# Fitting a helical minibinder to adenylate kinase

A largely greasy protein surface bordered by polar loops poses a chemical problem: a binder must cover the nonpolar side chains without stranding polar groups away from water. Here that surface belonged to adenylate kinase from the Parcubacteria group, and the binder had 65 residues in three helices.

Target sequence: MEMGTQRLKPKKSSVVLFVGPPLVGKDEMVKHLSDVMTRDDVKGTVRHVSLESVLRWSPDPLVEKCLGEHLPVPQEVVTAIMAGEINMSIGSGVYLTAINGYPRTLEQAENLIAMLQEHKILYPVCVHMAGTYDLLTKRLQKHLSSKKNAVAVFDEVMSRWDEYRVACETMIPYLRKRTRFVEVNPEPPEERKQKPISVFAEMWALMGHHVTELSYSA

Starting binder: MDEDEFYFLFNIFLVILLIIYQRNAEDEDEEEVKKKVEKAAKEGYELIEKGKFKEVIELIKKLER

Here is the predicted structure of the unmutated complex.
Amino acid sequence: MEMGTQRLKPKKSSVVLFVGPPLVGKDEMVKHLSDVMTRDDVKGTVRHVSLESVLRWSPDPLVEKCLGEHLPVPQEVVTAIMAGEINMSIGSGVYLTAINGYPRTLEQAENLIAMLQEHKILYPVCVHMAGTYDLLTKRLQKHLSSKKNAVAVFDEVMSRWDEYRVACETMIPYLRKRTRFVEVNPEPPEERKQKPISVFAEMWALMGHHVTELSYSA
Amino acid sequence: MDEDEFYFLFNIFLVILLIIYQRNAEDEDEEEVKKKVEKAAKEGYELIEKGKFKEVIELIKKLER
Repeated sequence: MEMGTQRLKPKKSSVVLFVGPPLVGKDEMVKHLSDVMTRDDVKGTVRHVSLESVLRWSPDPLVEKCLGEHLPVPQEVVTAIMAGEINMSIGSGVYLTAINGYPRTLEQAENLIAMLQEHKILYPVCVHMAGTYDLLTKRLQKHLSSKKNAVAVFDEVMSRWDEYRVACETMIPYLRKRTRFVEVNPEPPEERKQKPISVFAEMWALMGHHVTELSYSA
Repeated sequence: MDEDEFYFLFNIFLVILLIIYQRNAEDEDEEEVKKKVEKAAKEGYELIEKGKFKEVIELIKKLER
């Protein structure tokens, strides 16, 4: 029996998670990643599954009510909607599913990892964009200057920051052990600034690989 | 290119390399994939530092063949 050669080996959809506080630059990083992966003959369709977009366009009356009243959407509703979107993206066979803004809690992360395991994705890539409170406050002023409802926006941003603080002690350590975890510092402190090549070497070593082809500049 | 822009672009490139590694390591010789990725990381570092972004794209395409 003869079937198409390389077409008989369907590739799994890969998954990358983007986690971090508000205003850290997750949307920009996903946009650049998607542009590279889909530009001119670089293979693949990147499906951006953003919690913000998914909720904004959700037909669910409860979600519409919560958003209209500036109230948080219940966690179980968020989980169900995101699970559906992520399952659909993976099941469609896209090259990469890029999940942005979810998970945000330990429970959501546990549910996501279990779901990915059912798709036989045991170690998705997780990009933790580690932002500080100082970075948040610096960017928040600029962010608010363009908003009609600045008070509501401020409250939402600070609520997401508080959630991130909790995640740093719960969800982030969990993901570090369950994913191919990469930490990106969008504005490293002077005392922590590292050359980009040394960041790669550290990441590679944490994944258990010896990095013999890389060197630090003298 | 300023240092912050370089840092950001190289991190994006590293994420792409991790995705390629994830996709290929189970289907191919893992040691061969590791060597290709390590070589690409070194080459990509130099290309990004010099602003040769078209060459970075070509490097990524080569890895995906």

All structures and effects came from computed predictions, not measurements. Each mutant was built from and compared with the current lead, initially the starting binder.

## Tyrosine 7 to arginine, isoleucine 12 to threonine, glutamate 64 to alanine

As long as these changes were included, the binder was predicted to underperform the current lead. Binder Tyr7 had rested on target Pro188, Ile12 on target Met29 and His32, and Glu64 had hydrogen-bonded to target Tyr95. The mutant could not be placed reliably, and no single change could be blamed.

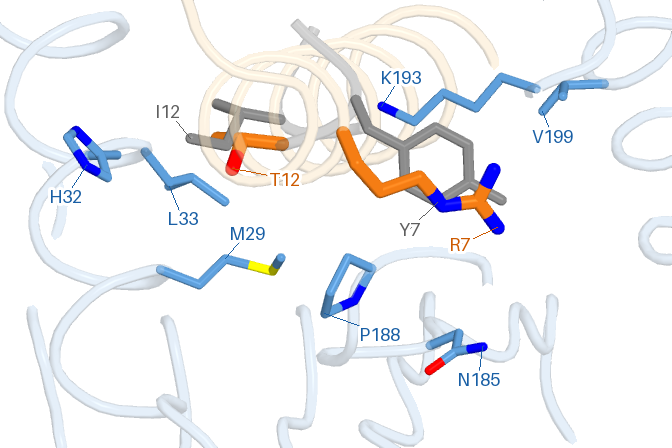
Tyrosine 7 to arginine and isoleucine 12 to threonine near target Pro188, Met29 and His32, with old side chains gray, new ones orange and target residues blue. Dashes in these pictures mark polar contacts in a single prediction; the discussion ignores those that don't recur across predictions.

## Phenylalanine 8 to aspartate, isoleucine 12 to threonine, leucine 17 to isoleucine

This combination was a probable impairment, with no dependable binding geometry. Binder Phe8 and Ile12 had covered target Met29 and His32, while Leu17 had no regular partner. Polar replacements plausibly suited that patch poorly.

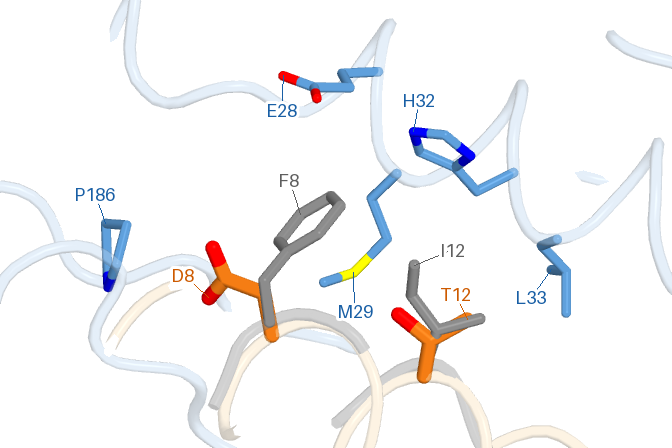
Phenylalanine 8 to aspartate and isoleucine 12 to threonine, overlaid on the earlier pose near target Glu28, Met29 and His32.

## Glutamine 22 to tyrosine, arginine 23 to valine, alanine 41 to tyrosine

Here the changes lowered predicted binding and left the pose uncertain. Binder Gln22 had hydrogen-bonded to the target's Tyr123 backbone, Arg23 to its Lys12, Ser14 and Tyr95, and Ala41 had touched its Phe200. Lost hydrogen bonds or added bulk could each have mattered.

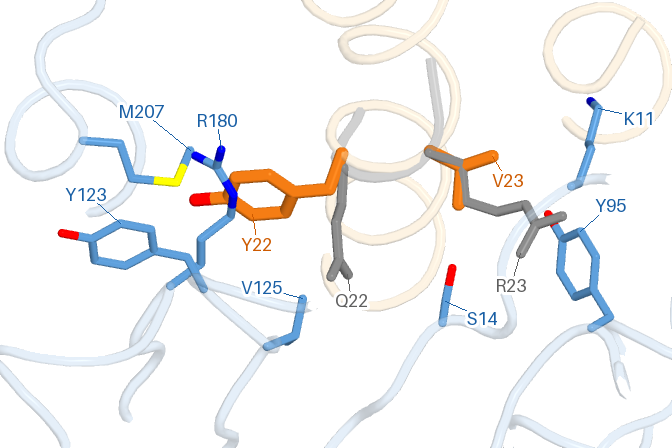
Arginine 23 to valine and glutamine 22 to tyrosine, overlaid on the earlier pose near target Ser14, Tyr95 and Tyr123.

## Arginine 23 to glutamine

The predicted effect on affinity was detrimental. Despite the like charge of nearby target Lys11, the arginine had donated hydrogen bonds to target Ser14 and the backbones of Lys12 and Tyr95. The mutant had no trustworthy pose, perhaps because the shorter glutamine could not bridge these partners.

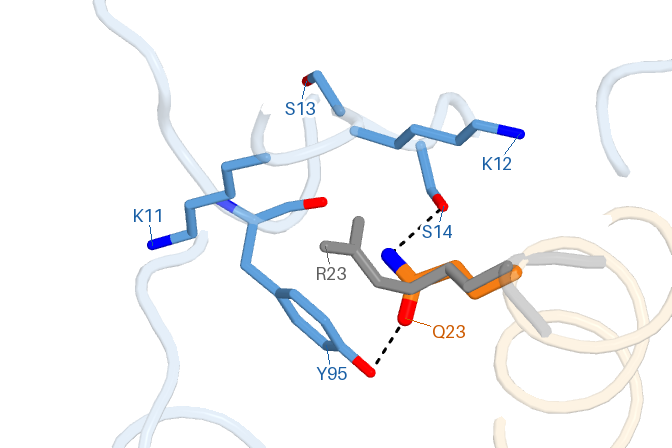
Arginine 23 to glutamine beside target Lys12, Ser14 and Tyr95.

## Valine 37 to alanine

With alanine in place, predicted binding was stronger, and this mutant became the current lead. In the binder's second helix, valine had pressed against target Trp204, whereas alanine only grazed it and Phe200. Contacts also shifted along the first helix, so the smaller side chain may have let the binder settle better.

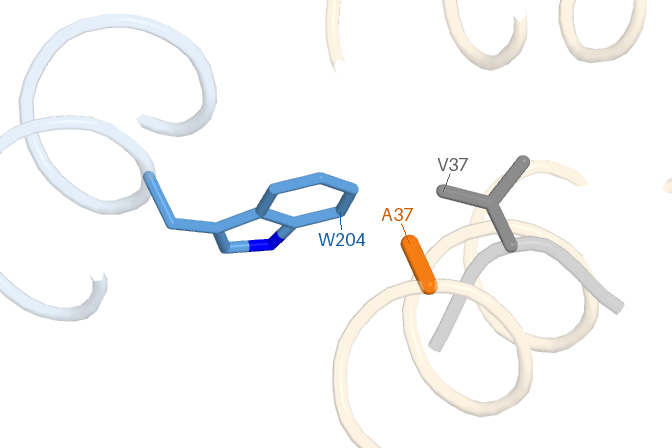
Valine 37 to alanine beside target Trp204.

## Isoleucine 12 to valine

Shortening this side chain tightened the binder's predicted grip, and the change was carried forward. Valine kept target Met29 and His32 but lost Leu33, and other contacts also lapsed. The contacts therefore did not explain the gain.

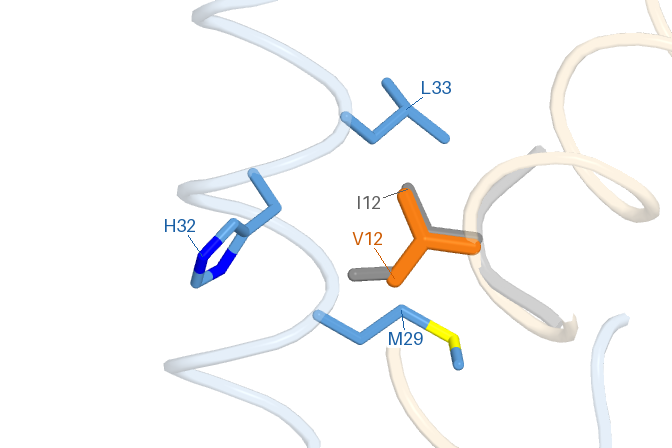
Isoleucine 12 to valine beside target Met29, His32 and Leu33.

## Leucine 18 to serine

As long as serine was included, the binder was expected to fall far behind the current lead. Leucine had nestled among target Val182, Met203, Trp204 and Met207. Serine held no lasting contact and the binder moved, suggesting that this hollow needed a sizeable hydrophobic group.

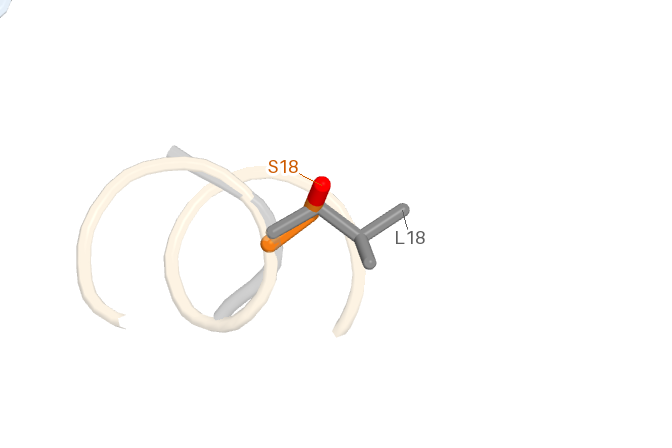
Leucine 18 to serine, with the old binder overlaid on the new pose and no target residue close enough to draw.

## Glutamate 3 to methionine

Methionine here was a probable impairment, and a large one. Near the binder's N-terminus, glutamate had lain against target Lys193, while methionine met Pro188 and Arg192. Removing an acid from this basic neighborhood may have cost more than the new packing returned.

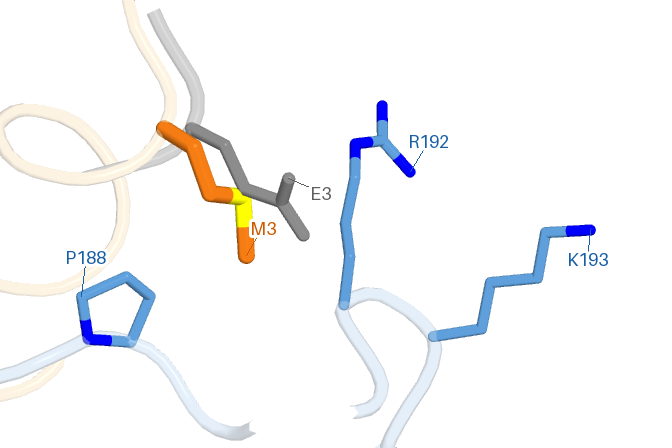
Glutamate 3 to methionine near target Pro188, Arg192 and Lys193.

## Arginine 23 to glutamate

Here glutamate sharply lowered predicted binding. The hydrogen bonds to target Lys12, Ser14 and Tyr95 vanished, nothing steady replaced them, and the pose shifted. Backbone carbonyls need donors, so arginine's reach and donor groups probably mattered more than matching the charge of nearby lysines.

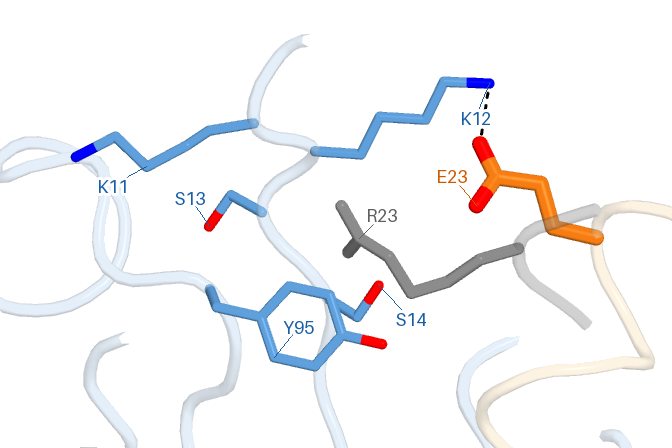
Arginine 23 to glutamate near target Lys11, Lys12, Ser14 and Tyr95.

## Glutamine 22 to alanine

Essentially no effect on affinity was expected, and the current lead stayed. Glutamine had leaned on target Val125 and Arg180. Alanine touched Arg180 and Met207 and hydrogen-bonded to Arg180 through its own backbone, so the amide side chain seemed dispensable.

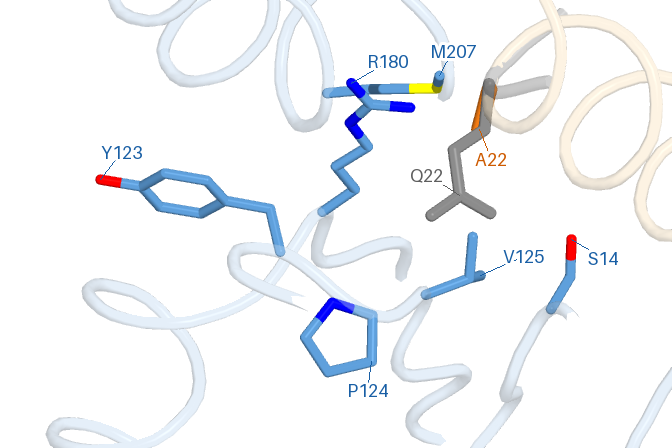
Glutamine 22 to alanine near target Val125, Arg180 and Met207.

## Tyrosine 7 to phenylalanine, phenylalanine 8 to valine, glutamine 22 to alanine

With these changes in place, predicted binding was far weaker. Binder Phe7 lost tyrosine's hydrogen bond to the target's Asn185 backbone and moved from Pro186, Glu187 and Pro188 to Pro189. Val8 gave up target Glu28 and Met29, only brushing His32, while Ala22 skimmed target Val125 and Arg180. Since Ala22 alone had been neutral, suspicion fell on the aromatic positions, though on neither individually.

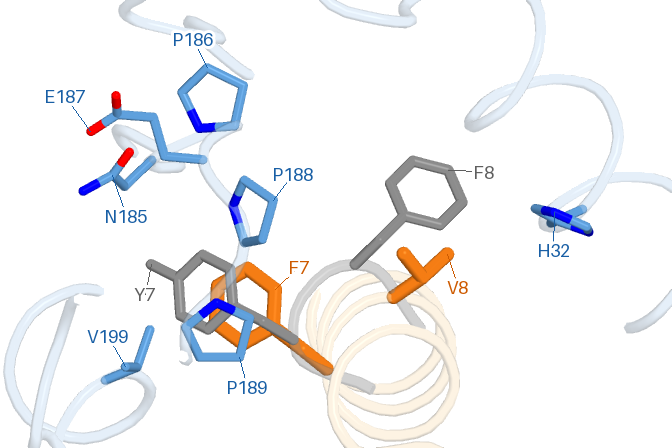
Tyrosine 7 to phenylalanine and phenylalanine 8 to valine near target His32, Asn185, Pro188 and Pro189.

## Phenylalanine 10 to glutamine

This change loosened the binder's predicted grip. The ring had lain against target Pro196, whereas glutamine found no consistent partner. Proline packs well against aromatic faces, which a flexible amide probably could not imitate.

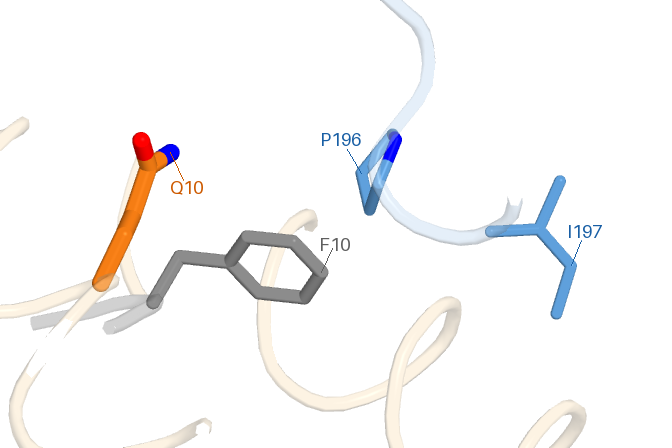
Phenylalanine 10 to glutamine near target Pro196 and Ile197.

## Isoleucine 16 to leucine, arginine 23 to glutamate, glutamate 64 to leucine

As long as these changes were included, the binder was predicted to trail the current lead badly, without a credible pose. Binder Ile16 had contacted target Leu33, Val36 and Met37, and Glu64 had bonded to target Arg39 and Tyr95. Glu23 had already been very costly alone, so little could be learned about either leucine.

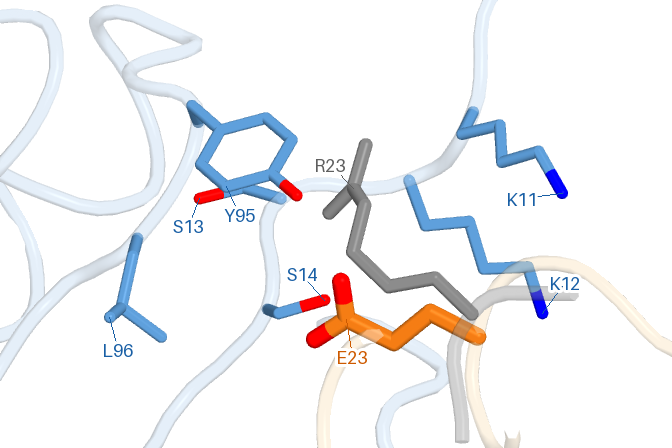
Arginine 23 to glutamate, overlaid on the earlier pose near target Ser14, Tyr95 and Leu96.

## Tyrosine 7 to phenylalanine, valine 15 to alanine, arginine 23 to glutamate

This set was a probable severe impairment, and its placement was unreliable. It removed the hydroxyl that bonded to target Asn185 and shortened the side chain touching target Val127, but Glu23 again could have accounted for the loss.

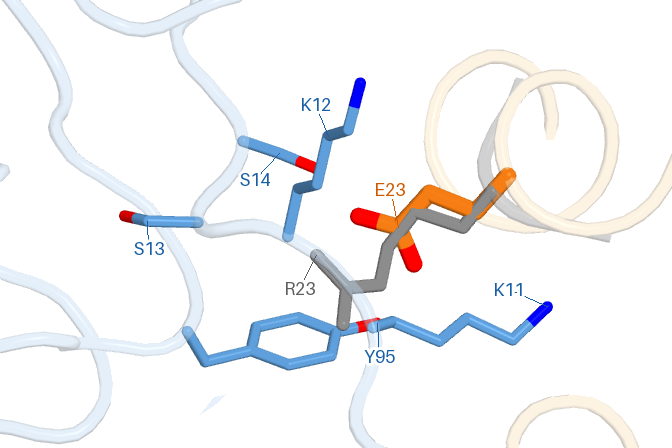
Arginine 23 to glutamate, overlaid on the earlier pose near target Lys12, Ser14 and Tyr95.

## Isoleucine 19 to phenylalanine

Here phenylalanine greatly lowered predicted binding. Isoleucine had fitted against Val16 and Leu96 in the target's strands. No convincing complex emerged, possibly because the rigid ring was too large for that space.

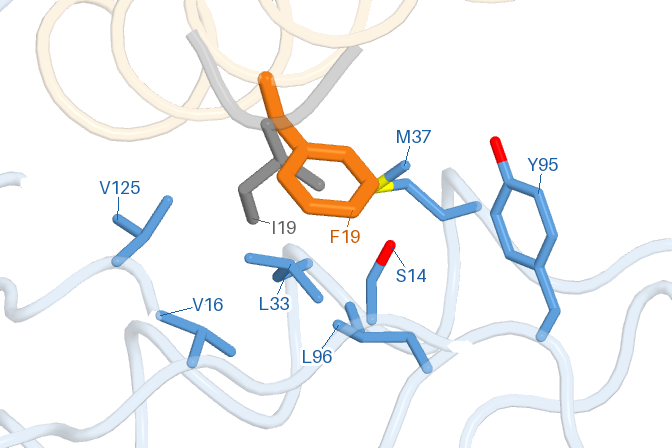
Isoleucine 19 to phenylalanine near target Val16, Leu33 and Leu96.

## Valine 33 to lysine

The expected effect on affinity was strongly detrimental, and the pose was unresolved. Valine had made only glancing contact with target Trp204, too little to explain the loss. Lysine may have brought charge into a greasy region or disturbed the binder's own packing.

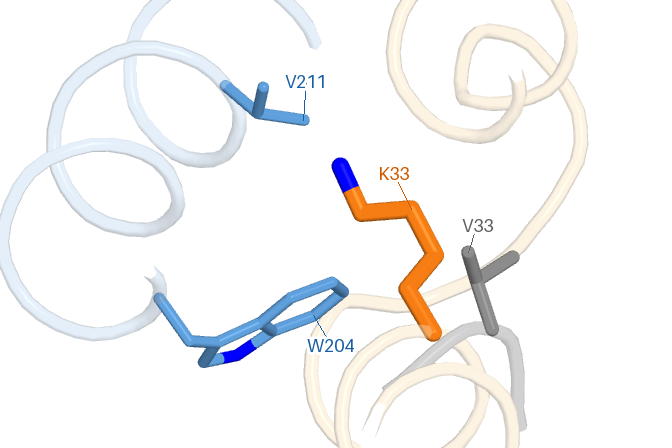
Valine 33 to lysine, overlaid on the earlier pose near target Trp204 and Val211.

## Tyrosine 21 to phenylalanine, isoleucine 60 to valine, glutamate 64 to methionine

With these changes in place, predicted binding was stronger, and all were kept. Binder Phe21 retained target Trp204 but lost Val211, and Val60 added target Met37 to its contact with Val36. Met64 traded a salt bridge to target Arg39 and a hydrogen bond to Tyr95 for nonpolar contact with Met37 and Tyr95. Binder Lys61 also gained a salt bridge to target Asp40. Better coverage of Met37 may have helped, but no change was isolated.

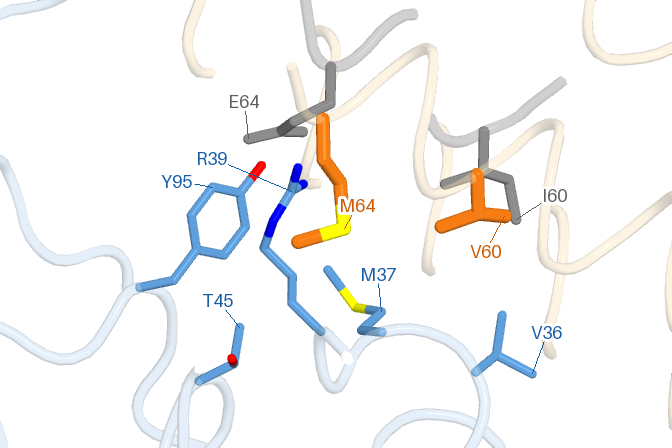
Glutamate 64 to methionine and isoleucine 60 to valine near target Val36, Met37, Arg39 and Tyr95.

## What this target wants from a binder

The best design carried Val12, Phe21, Ala37, Val60 and Met64. It had a confidently modelled interface and was predicted to bind far better than the starting binder.

Final binder: MDEDEFYFLFNVFLVILLIIFQRNAEDEDEEEVKKKAEKAAKEGYELIEKGKFKEVIELVKKLMR

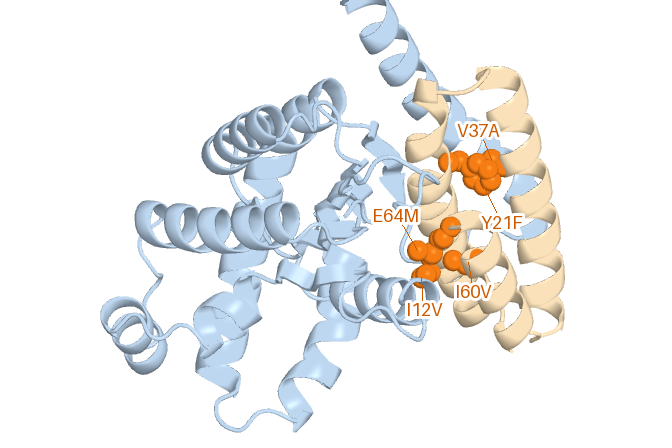
The final complex, with the target pale blue, the binder pale orange and side chains that differ from the start as orange spheres.

The predictions favored a mostly hydrophobic first helix, with Leu18 among target Val182, Trp204 and Met207, Ile19 against target Val16 and Leu96, Phe10 on target Pro196, and a compact Val12 by target Met29 and His32. Evidence for keeping binder Tyr7 and Phe8 came only from combined changes.

At the polar edges, they favored binder Arg23 as a long hydrogen-bond donor to target Lys12, Ser14 and Tyr95, and Glu3 near the target's Lys193. Position 22 tolerated alanine. Facing target Phe200 and Trp204, binder position 37 did better with alanine than valine, and the group of Phe21, Val60 and Met64 was favored as a whole.

The predictions argued against polar residues at binder positions 10 and 18, a bulky ring at 19, lysine at 33, methionine at 3, and replacing Arg23.